# Mutations in a minibinder against an acyl-CoA thioesterase

The target was an acyl-CoA thioesterase from Pseudomonadota.

Target sequence: MSVENGADIRREDFGYRLQIPTRWEDCDAYGHVNNVVYYSWFDTAVTRMLYERGVISLHESPAIGLCVESHCTYYKPVEFPQEIEARVRVGRAGSKSLRYEIALFLEGEDSPAASGYFVHVFVDRHTRRSTPLSGAARGAIADLVVAG

Starting binder: HKSFYVNMRDDGEPIIATLAAESEEDLDKMLKLFEKYWDEYAEKYGGDLEKLIEKFLEKFVEEAEKALNQ

Here is the predicted structure of the unmutated complex.
Amino acid sequence: MSVENGADIRREDFGYRLQIPTRWEDCDAYGHVNNVVYYSWFDTAVTRMLYERGVISLHESPAIGLCVESHCTYYKPVEFPQEIEARVRVGRAGSKSLRYEIALFLEGEDSPAASGYFVHVFVDRHTRRSTPLSGAARGAIADLVVAG
Amino acid sequence: HKSFYVNMRDDGEPIIATLAAESEEDLDKMLKLFEKYWDEYAEKYGGDLEKLIEKFLEKFVEEAEKALNQ
Repeated sequence: MSVENGADIRREDFGYRLQIPTRWEDCDAYGHVNNVVYYSWFDTAVTRMLYERGVISLHESPAIGLCVESHCTYYKPVEFPQEIEARVRVGRAGSKSLRYEIALFLEGEDSPAASGYFVHVFVDRHTRRSTPLSGAARGAIADLVVAG
Repeated sequence: HKSFYVNMRDDGEPIIATLAAESEEDLDKMLKLFEKYWDEYAEKYGGDLEKLIEKFLEKFVEEAEKALNQ
């Protein structure tokens, strides 16, 4: 995915979509949604996709994360009360990992407001080893995998 | 000074580690570090998942900082 120019990032090149409304409480004094909220949107879109596709199941325990700023390219600010269309694709499907590419679009706009990427590594809960995704899990996201 | 992100969730199946970095090259380095140290720590702390994740993440962050900012 091009980091320097969002003009080549097209909505139709992403197979999964999720509509997310903005929240007033997420905006800074200038009316712009805070950067940390973008990472929450990326996580939400990917996690919902994995859950809906049966790749993961969730327990009722809270997660603990160490947040060091992840890479996100901002093309234009997002403001309340806009809604974003989060788009997800799999840019690389490794044996034990998936690399996601995410783009956020504003309603009525063909160019994204932001884009980013991150990787999940999967670990088997029982063996405690990083593990290949099952054939069923790979099949469940195969339509989202793009040539990198 | 390069930034990166690592997080592990123990509230799902499978367990998910999330990695992000400023470049694909740096992300690849992080993936290699994950594979290098995870199994070692899983053997060392295998009876306590919360401690395993905590101790692994401490080591991982230290090593990723070194590798990405050399």

All structures and binding changes were predicted by computer, and none was measured experimentally.

1. H1G improved predicted binding over the starting binder. Neither the histidine nor the glycine at the binder's N-terminus made a lasting contact with the target, so the contacts did not explain the gain. This mutant became the baseline.

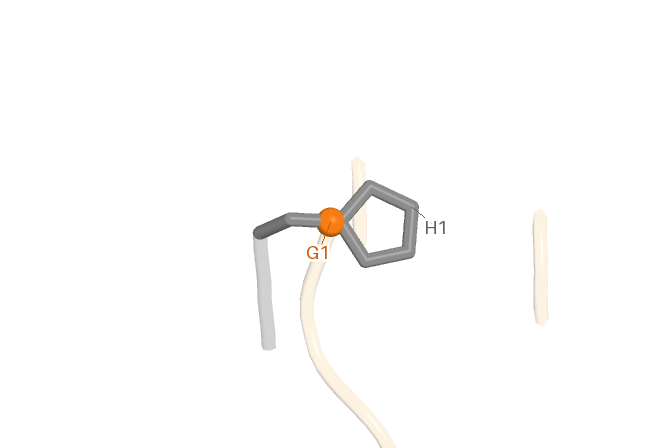
H1G, with the old side chain in gray and the new residue in orange; target residues, blue in the close-ups, were too distant to draw here. Each close-up shows one of several predicted models, with close polar atoms joined by dashes; the discussion ignores those that don't recur across predictions.

2. A21P, L31M and I53K together greatly reduced predicted binding. In the baseline, binder A21 in strand 2 and L31 in helix 1 only grazed the target, while I53 in helix 2 lay against target I64. The mutant could not be placed reliably. Proline may have disrupted the strand, or lysine may have suited the nonpolar contact poorly, but no mutation was isolated. None was kept.

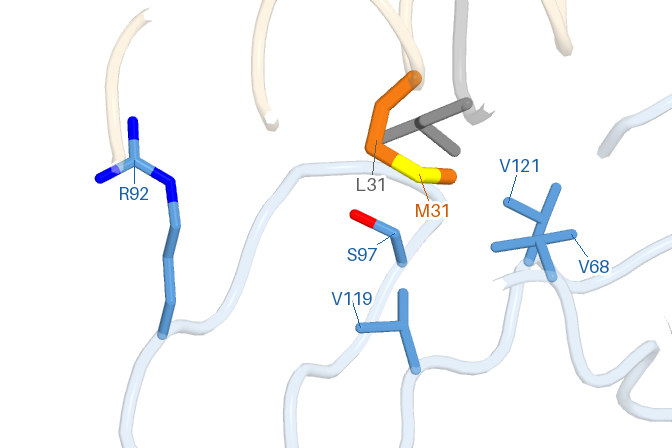
L31M, with target V68, R92, S97, V119 and V121.

3. With N7D, E43V and I53M, predicted binding was sharply reduced, and the baseline stood. Binder N7 in strand 1 had lightly touched target I64, binder E43 in helix 1 had brushed target R129, and binder I53 had rested on target I64. No dependable complex emerged, leaving the cause unclear.

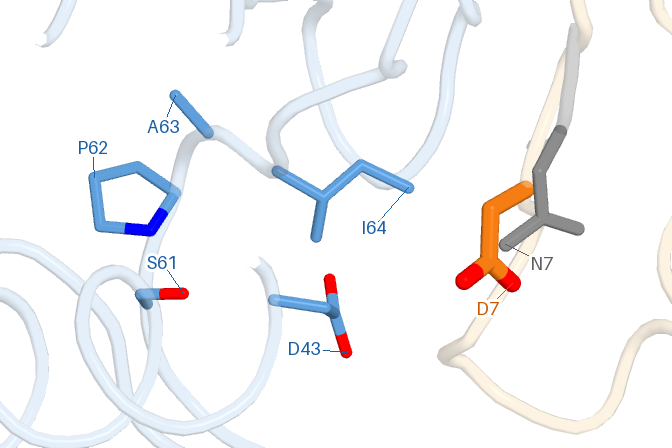
N7D, with target D43 and S61 through I64.

4. The combination of F4Y, D11Y and V61I improved predicted binding. Binder F4, in the N-terminal loop, had no steady partner, whereas Y4 contacted target V68 and formed a backbone hydrogen bond with target E69. In the loop between the binder's strands, D11Y exchanged contact with target S61 for target I56, a plausible partner for an aromatic ring. V61I in helix 2 preserved contact with target L66. Nearby, binder D10 traded a backbone hydrogen bond to target R125 for a salt bridge. The credit could not be divided, and all three mutations were carried forward.

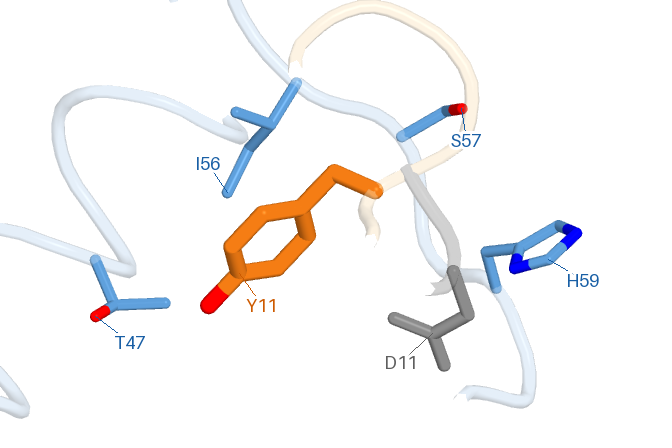
D11Y, with target T47, I56, S57 and H59 and the old binder overlaid on the new pose.

5. W38H alone greatly reduced predicted binding. The tryptophan in binder helix 1 had packed against target V123 and hydrogen-bonded to the backbone of target R128. With histidine, the binder had no reliable placement. Histidine can also donate a hydrogen bond, so the indole's longer reach and larger nonpolar surface probably mattered. The baseline kept W38.

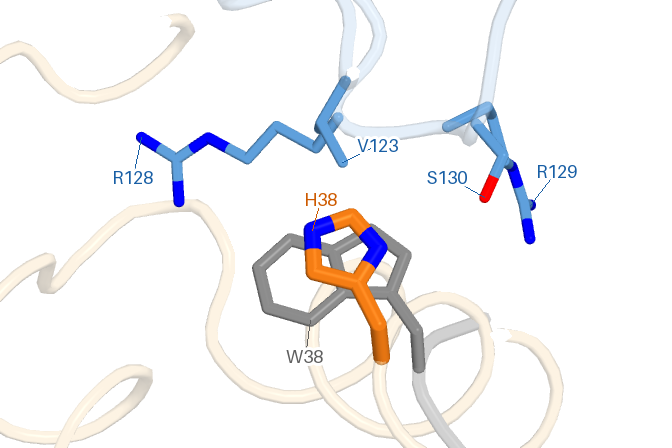
W38H overlaid on the earlier pose, with target V123, R128, R129 and S130.

6. After P14Y, predicted binding improved. The proline, just before binder strand 2, had contacted target I56 and F122. Tyrosine gave up I56, retained F122 and reached target T131 and L133, adding a hydrogen bond to the backbone of target S134. A long aromatic side chain with a polar tip appeared to suit this largely nonpolar patch. P14Y joined the baseline.

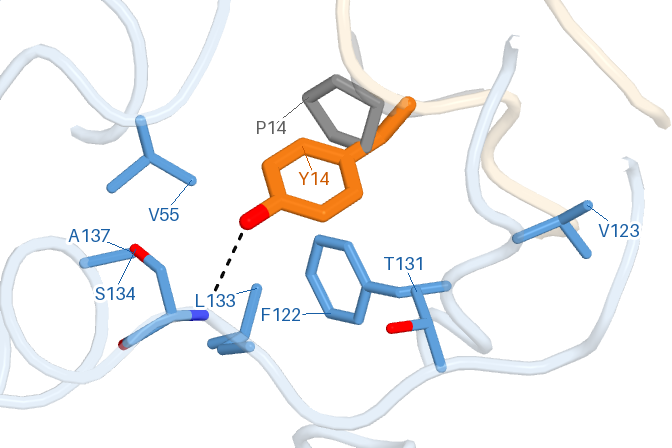
P14Y, with target residues including F122, T131, L133 and S134.

7. A17F, A20G and I53F jointly improved predicted binding. In binder strand 2, F17 kept the backbone hydrogen bond with target V121 and added packing against it, while G20 remained only lightly in touch with the target. Binder F53 met target I64, as isoleucine had. Elsewhere, binder S3 gained hydrogen bonds to target Y39 and the H71 backbone, and binder Y5 gained one to target D43. Fuller nonpolar packing and a better-seated N-terminal segment may both have helped, though no single mutation could be credited. All three entered the baseline.

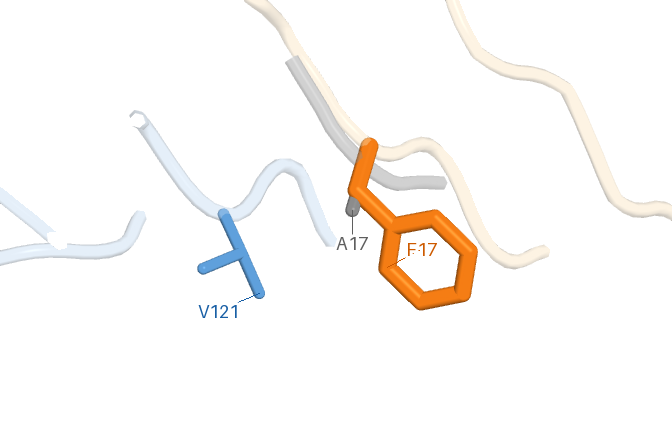
A17F beside target V121.

8. The mutant carrying V6L, E22L and E24D showed strongly reduced predicted binding and was dropped. Locally, the changes looked favorable: binder L6 paired its backbone with target L66, and binder D24 formed a salt bridge with target R99, where E24 had sat near the like charge of target E101. Binder position 22 stayed peripheral. However, binder S3 lost its hydrogen bonds to target Y39 and H71, and binder Y4 left target V68, which may have outweighed those gains.

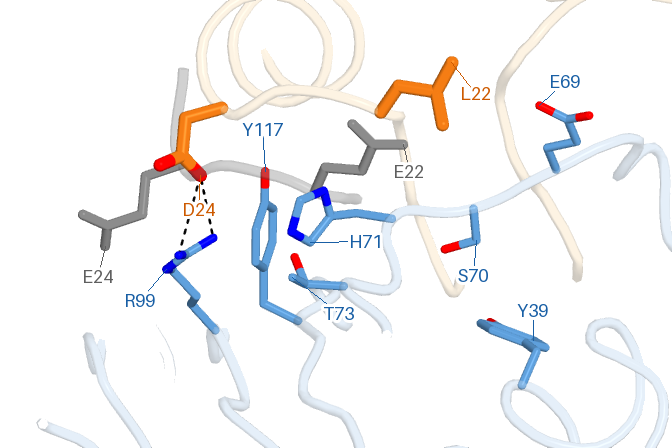
E24D and E22L, with target residues including E69, H71, R99 and Y117.

9. S3N, A42P and L49K reduced predicted binding by a wide margin. Binder S3 had contacted target E69 and hydrogen-bonded to target Y39 and H71, but asparagine held no steady contact. Binder L49 had packed against target R128, which lysine merely skimmed, perhaps through charge repulsion. Proline at position 42 could also have distorted binder helix 1. Any of these might have contributed, and none was retained.

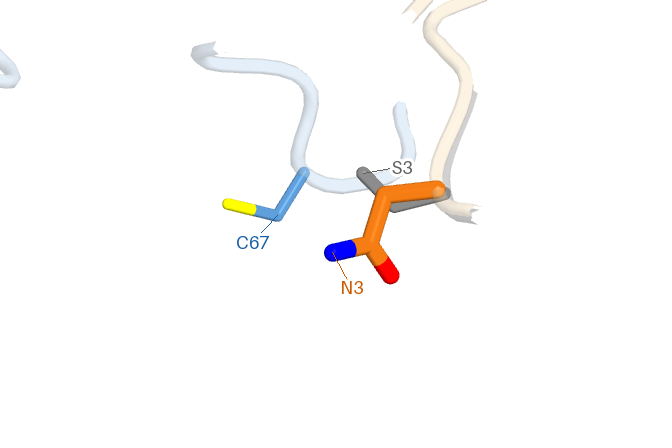
S3N, with target C67 and the old binder overlaid on the new pose.

10. Y5F reduced predicted binding. The ring in binder strand 1 still lay against target Y39, D43 and F118 and also reached C67, but without the hydroxyl it could not hydrogen-bond to D43. Since this was the only mutation, the result suggested that the polar tip contributed beyond the ring's packing. Tyrosine stayed in the baseline.

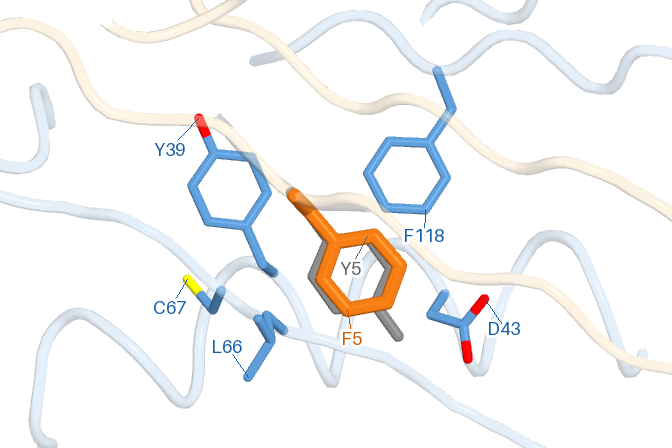
Y5F, with target Y39, D43, L66, C67 and F118.

11. E50R, F53V and E54D, all in binder helix 2, left predicted binding greatly reduced. Arginine lost the contact that binder E50 had made with target P62, and binder D54 no longer brushed target I64. Binder V53 still reached I64, though valine offers less surface than phenylalanine. The helix may have been less well supported against this stretch of the target. The baseline was retained.

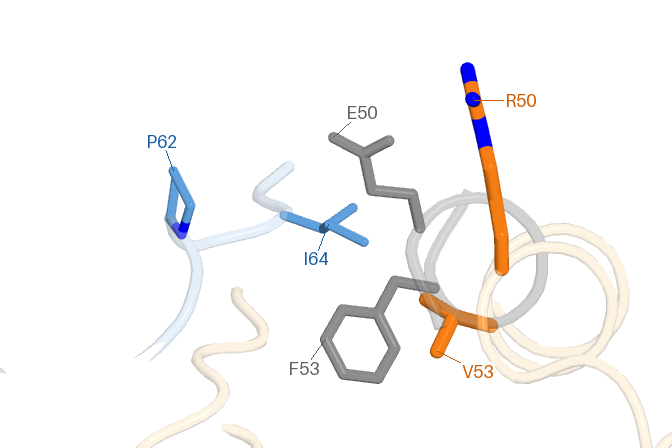
F53V and E50R, with target P62 and I64.

12. When E13Y, A21R and I61L were combined, predicted binding was sharply reduced, and the mutant was set aside. Binder E13 had lacked a steady contact, binder A21 had paired its backbone with target Y117, and binder I61 had rested on target L66 and V68. A bulky arginine might have disturbed the strand pairing, but the modelled complex was too uncertain to show this.

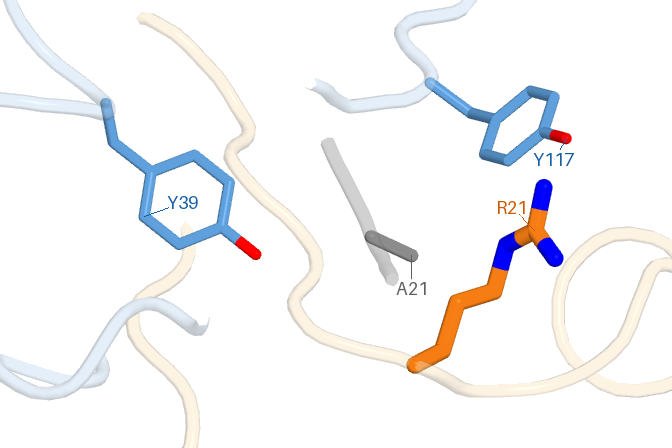
A21R overlaid on the earlier pose, with target Y39 and Y117.

13. Y5Q, F34D and E65Q greatly reduced predicted binding and gave no trustworthy arrangement of the chains. Y5Q removed the ring that had met target Y39, D43 and F118, and F34D put a charge where binder helix 1 had packed against target V121. Binder E65 had only grazed target V68. The loss of the aromatic rings was the likelier explanation, although neither was isolated. The baseline stood.

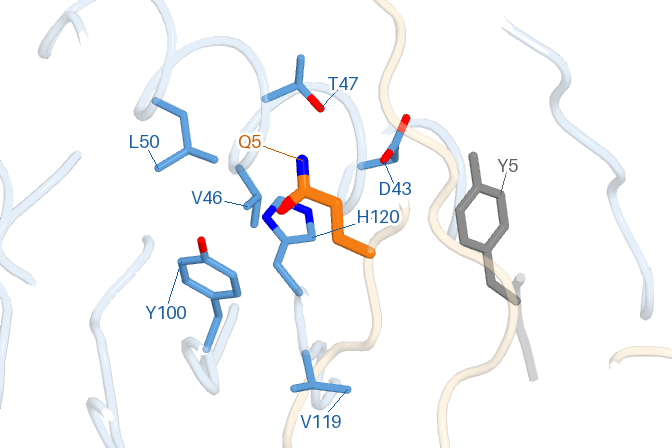
Y5Q overlaid on the earlier pose, with target residues including D43, T47, V119 and H120.

14. With R9W, predicted binding was reduced. This position in binder strand 1 shifted its contact from target A63 to P62, while binder E50 lost its own contact with P62 and binder Y14 lost its hydrogen bond to the target S134 backbone. The indole may have displaced useful contacts, and the mutation was not kept.

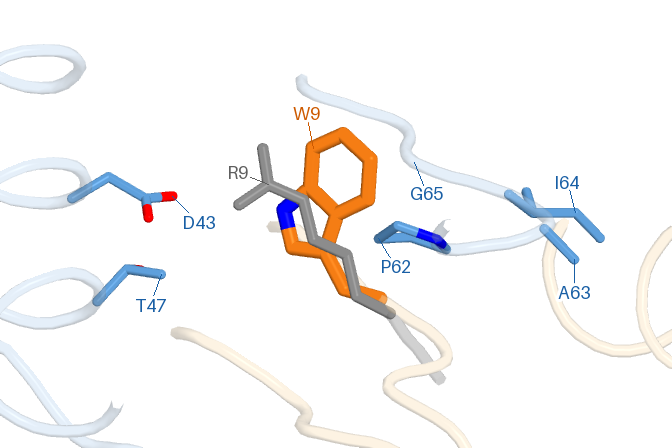
R9W, with target D43, T47 and P62 through G65.

15. Y5H, L49Y and F53L produced a large reduction in predicted binding. Binder H5 contacted target V68 instead of Y39, D43 and F118, and binder S3 lost hydrogen bonds to target Y39 and H71. Binder L53 had no steady contact in place of target I64, whereas binder Y49 still met target R128. The losses at binder positions 5 and 53 seemed the likelier causes. All three mutations were discarded.

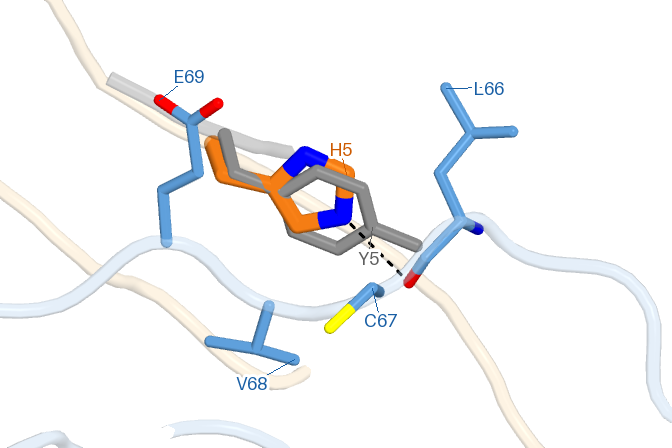
Y5H, with target L66 through E69 and the old binder overlaid on the new pose.

16. For E24Y, F34P and L57F, predicted binding was far lower than the baseline's. Binder Y24 replaced a like-charge approach to target E101 with a hydrogen bond, and binder F57 extended its contact from target I64 to G65 and L66. Binder P34 still touched target V121, but proline lacks the backbone NH that a helix uses and may have strained helix 1. Binder L19 also lost its packing against target V119. The mutant was not carried forward.

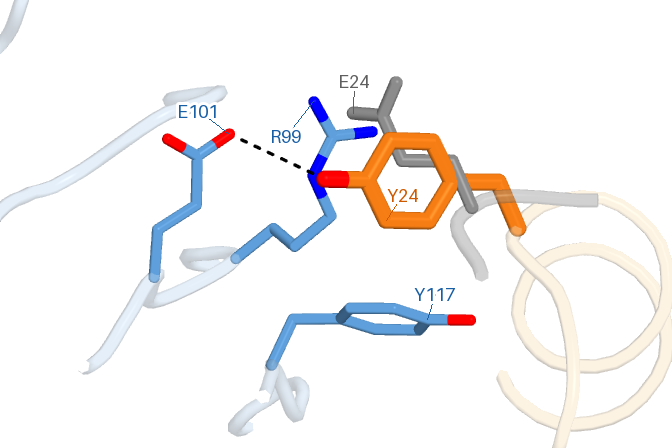
E24Y, with target R99, E101 and Y117.

17. Y14F, F17A and G20A strongly reduced predicted binding. Binder F14 kept target F122 and T131 but lost L133 and the hydrogen bond to the S134 backbone. The other mutations restored starting residues: binder A17 kept only its backbone bond to target V121, and binder A20 packed against target H71 and F118. Binder Y5 also lost its hydrogen bond to target D43. The decline fitted the gains in mutants 6 and 7 without singling out a position, and the baseline remained.

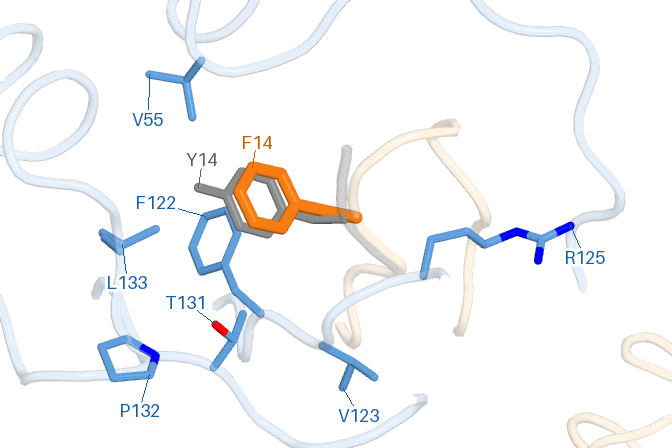
Y14F, with target residues including F122, T131, P132 and L133.

18. V6L, I15L and E50N greatly reduced predicted binding and were not adopted. Binder L6 again paired with the backbone of target L66, binder L15 preserved the contacts with target V123 and R125, and binder N50 only brushed target P62. Packing was lost elsewhere, against target V68, V119 and V121, suggesting a shifted fit that the local contacts did not explain. V6L had also appeared in mutant 8 but was never tested alone.

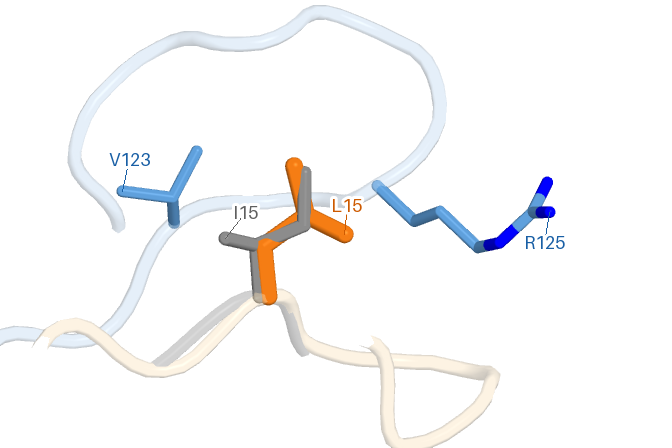
I15L, with target V123 and R125.

The best design overall was mutant 7, whose predicted binding was greatly improved over the start. It carried H1G, F4Y, D11Y, P14Y, A17F, A20G, I53F and V61I.

Final binder: GKSYYVNMRDYGEYIIFTLGAESEEDLDKMLKLFEKYWDEYAEKYGGDLEKLFEKFLEKFIEEAEKALNQ

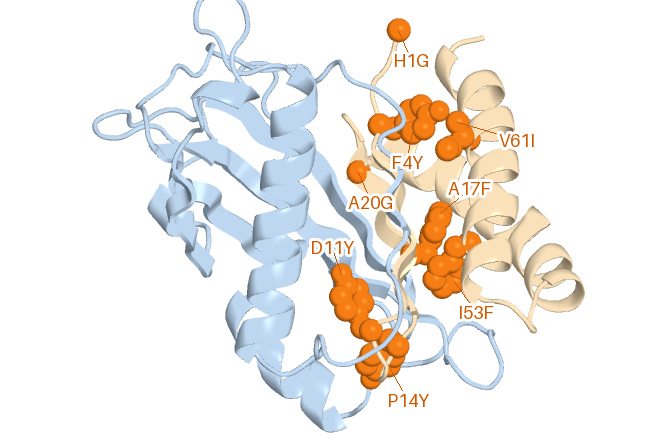
The final complex, with the target in pale blue, the binder in pale orange and side chains that differ from the start as orange spheres.

The predictions favored a binder whose strands paired with the target's: binder I15, F17, L19 and A21 bonded to the backbones of target V123, V121, V119 and Y117, and binder M8 to that of target I64. The clearest side-chain preferences, each backed by a single mutation, were for aromatic residues that both packed and hydrogen-bonded. These were binder Y5 at target D43 and F118, binder Y14 at target F122, L133 and S134, and binder W38 at target V123 and R128.

With less certainty, since they changed in groups, the predictions favored a small polar residue at binder position 3, tyrosines at 4 and 11, phenylalanines at 17 and 34 against target V121, and large nonpolar residues at binder 53 and 61 against target I64, L66 and V68. They argued against removing the hydroxyl of binder Y5, replacing W38 with histidine or putting tryptophan at position 9. Mutants with prolines inside the binder's strand 2 or helix 1, or with charges replacing its nonpolar interface residues, also fared poorly, and new local contacts were no guarantee of better predicted binding.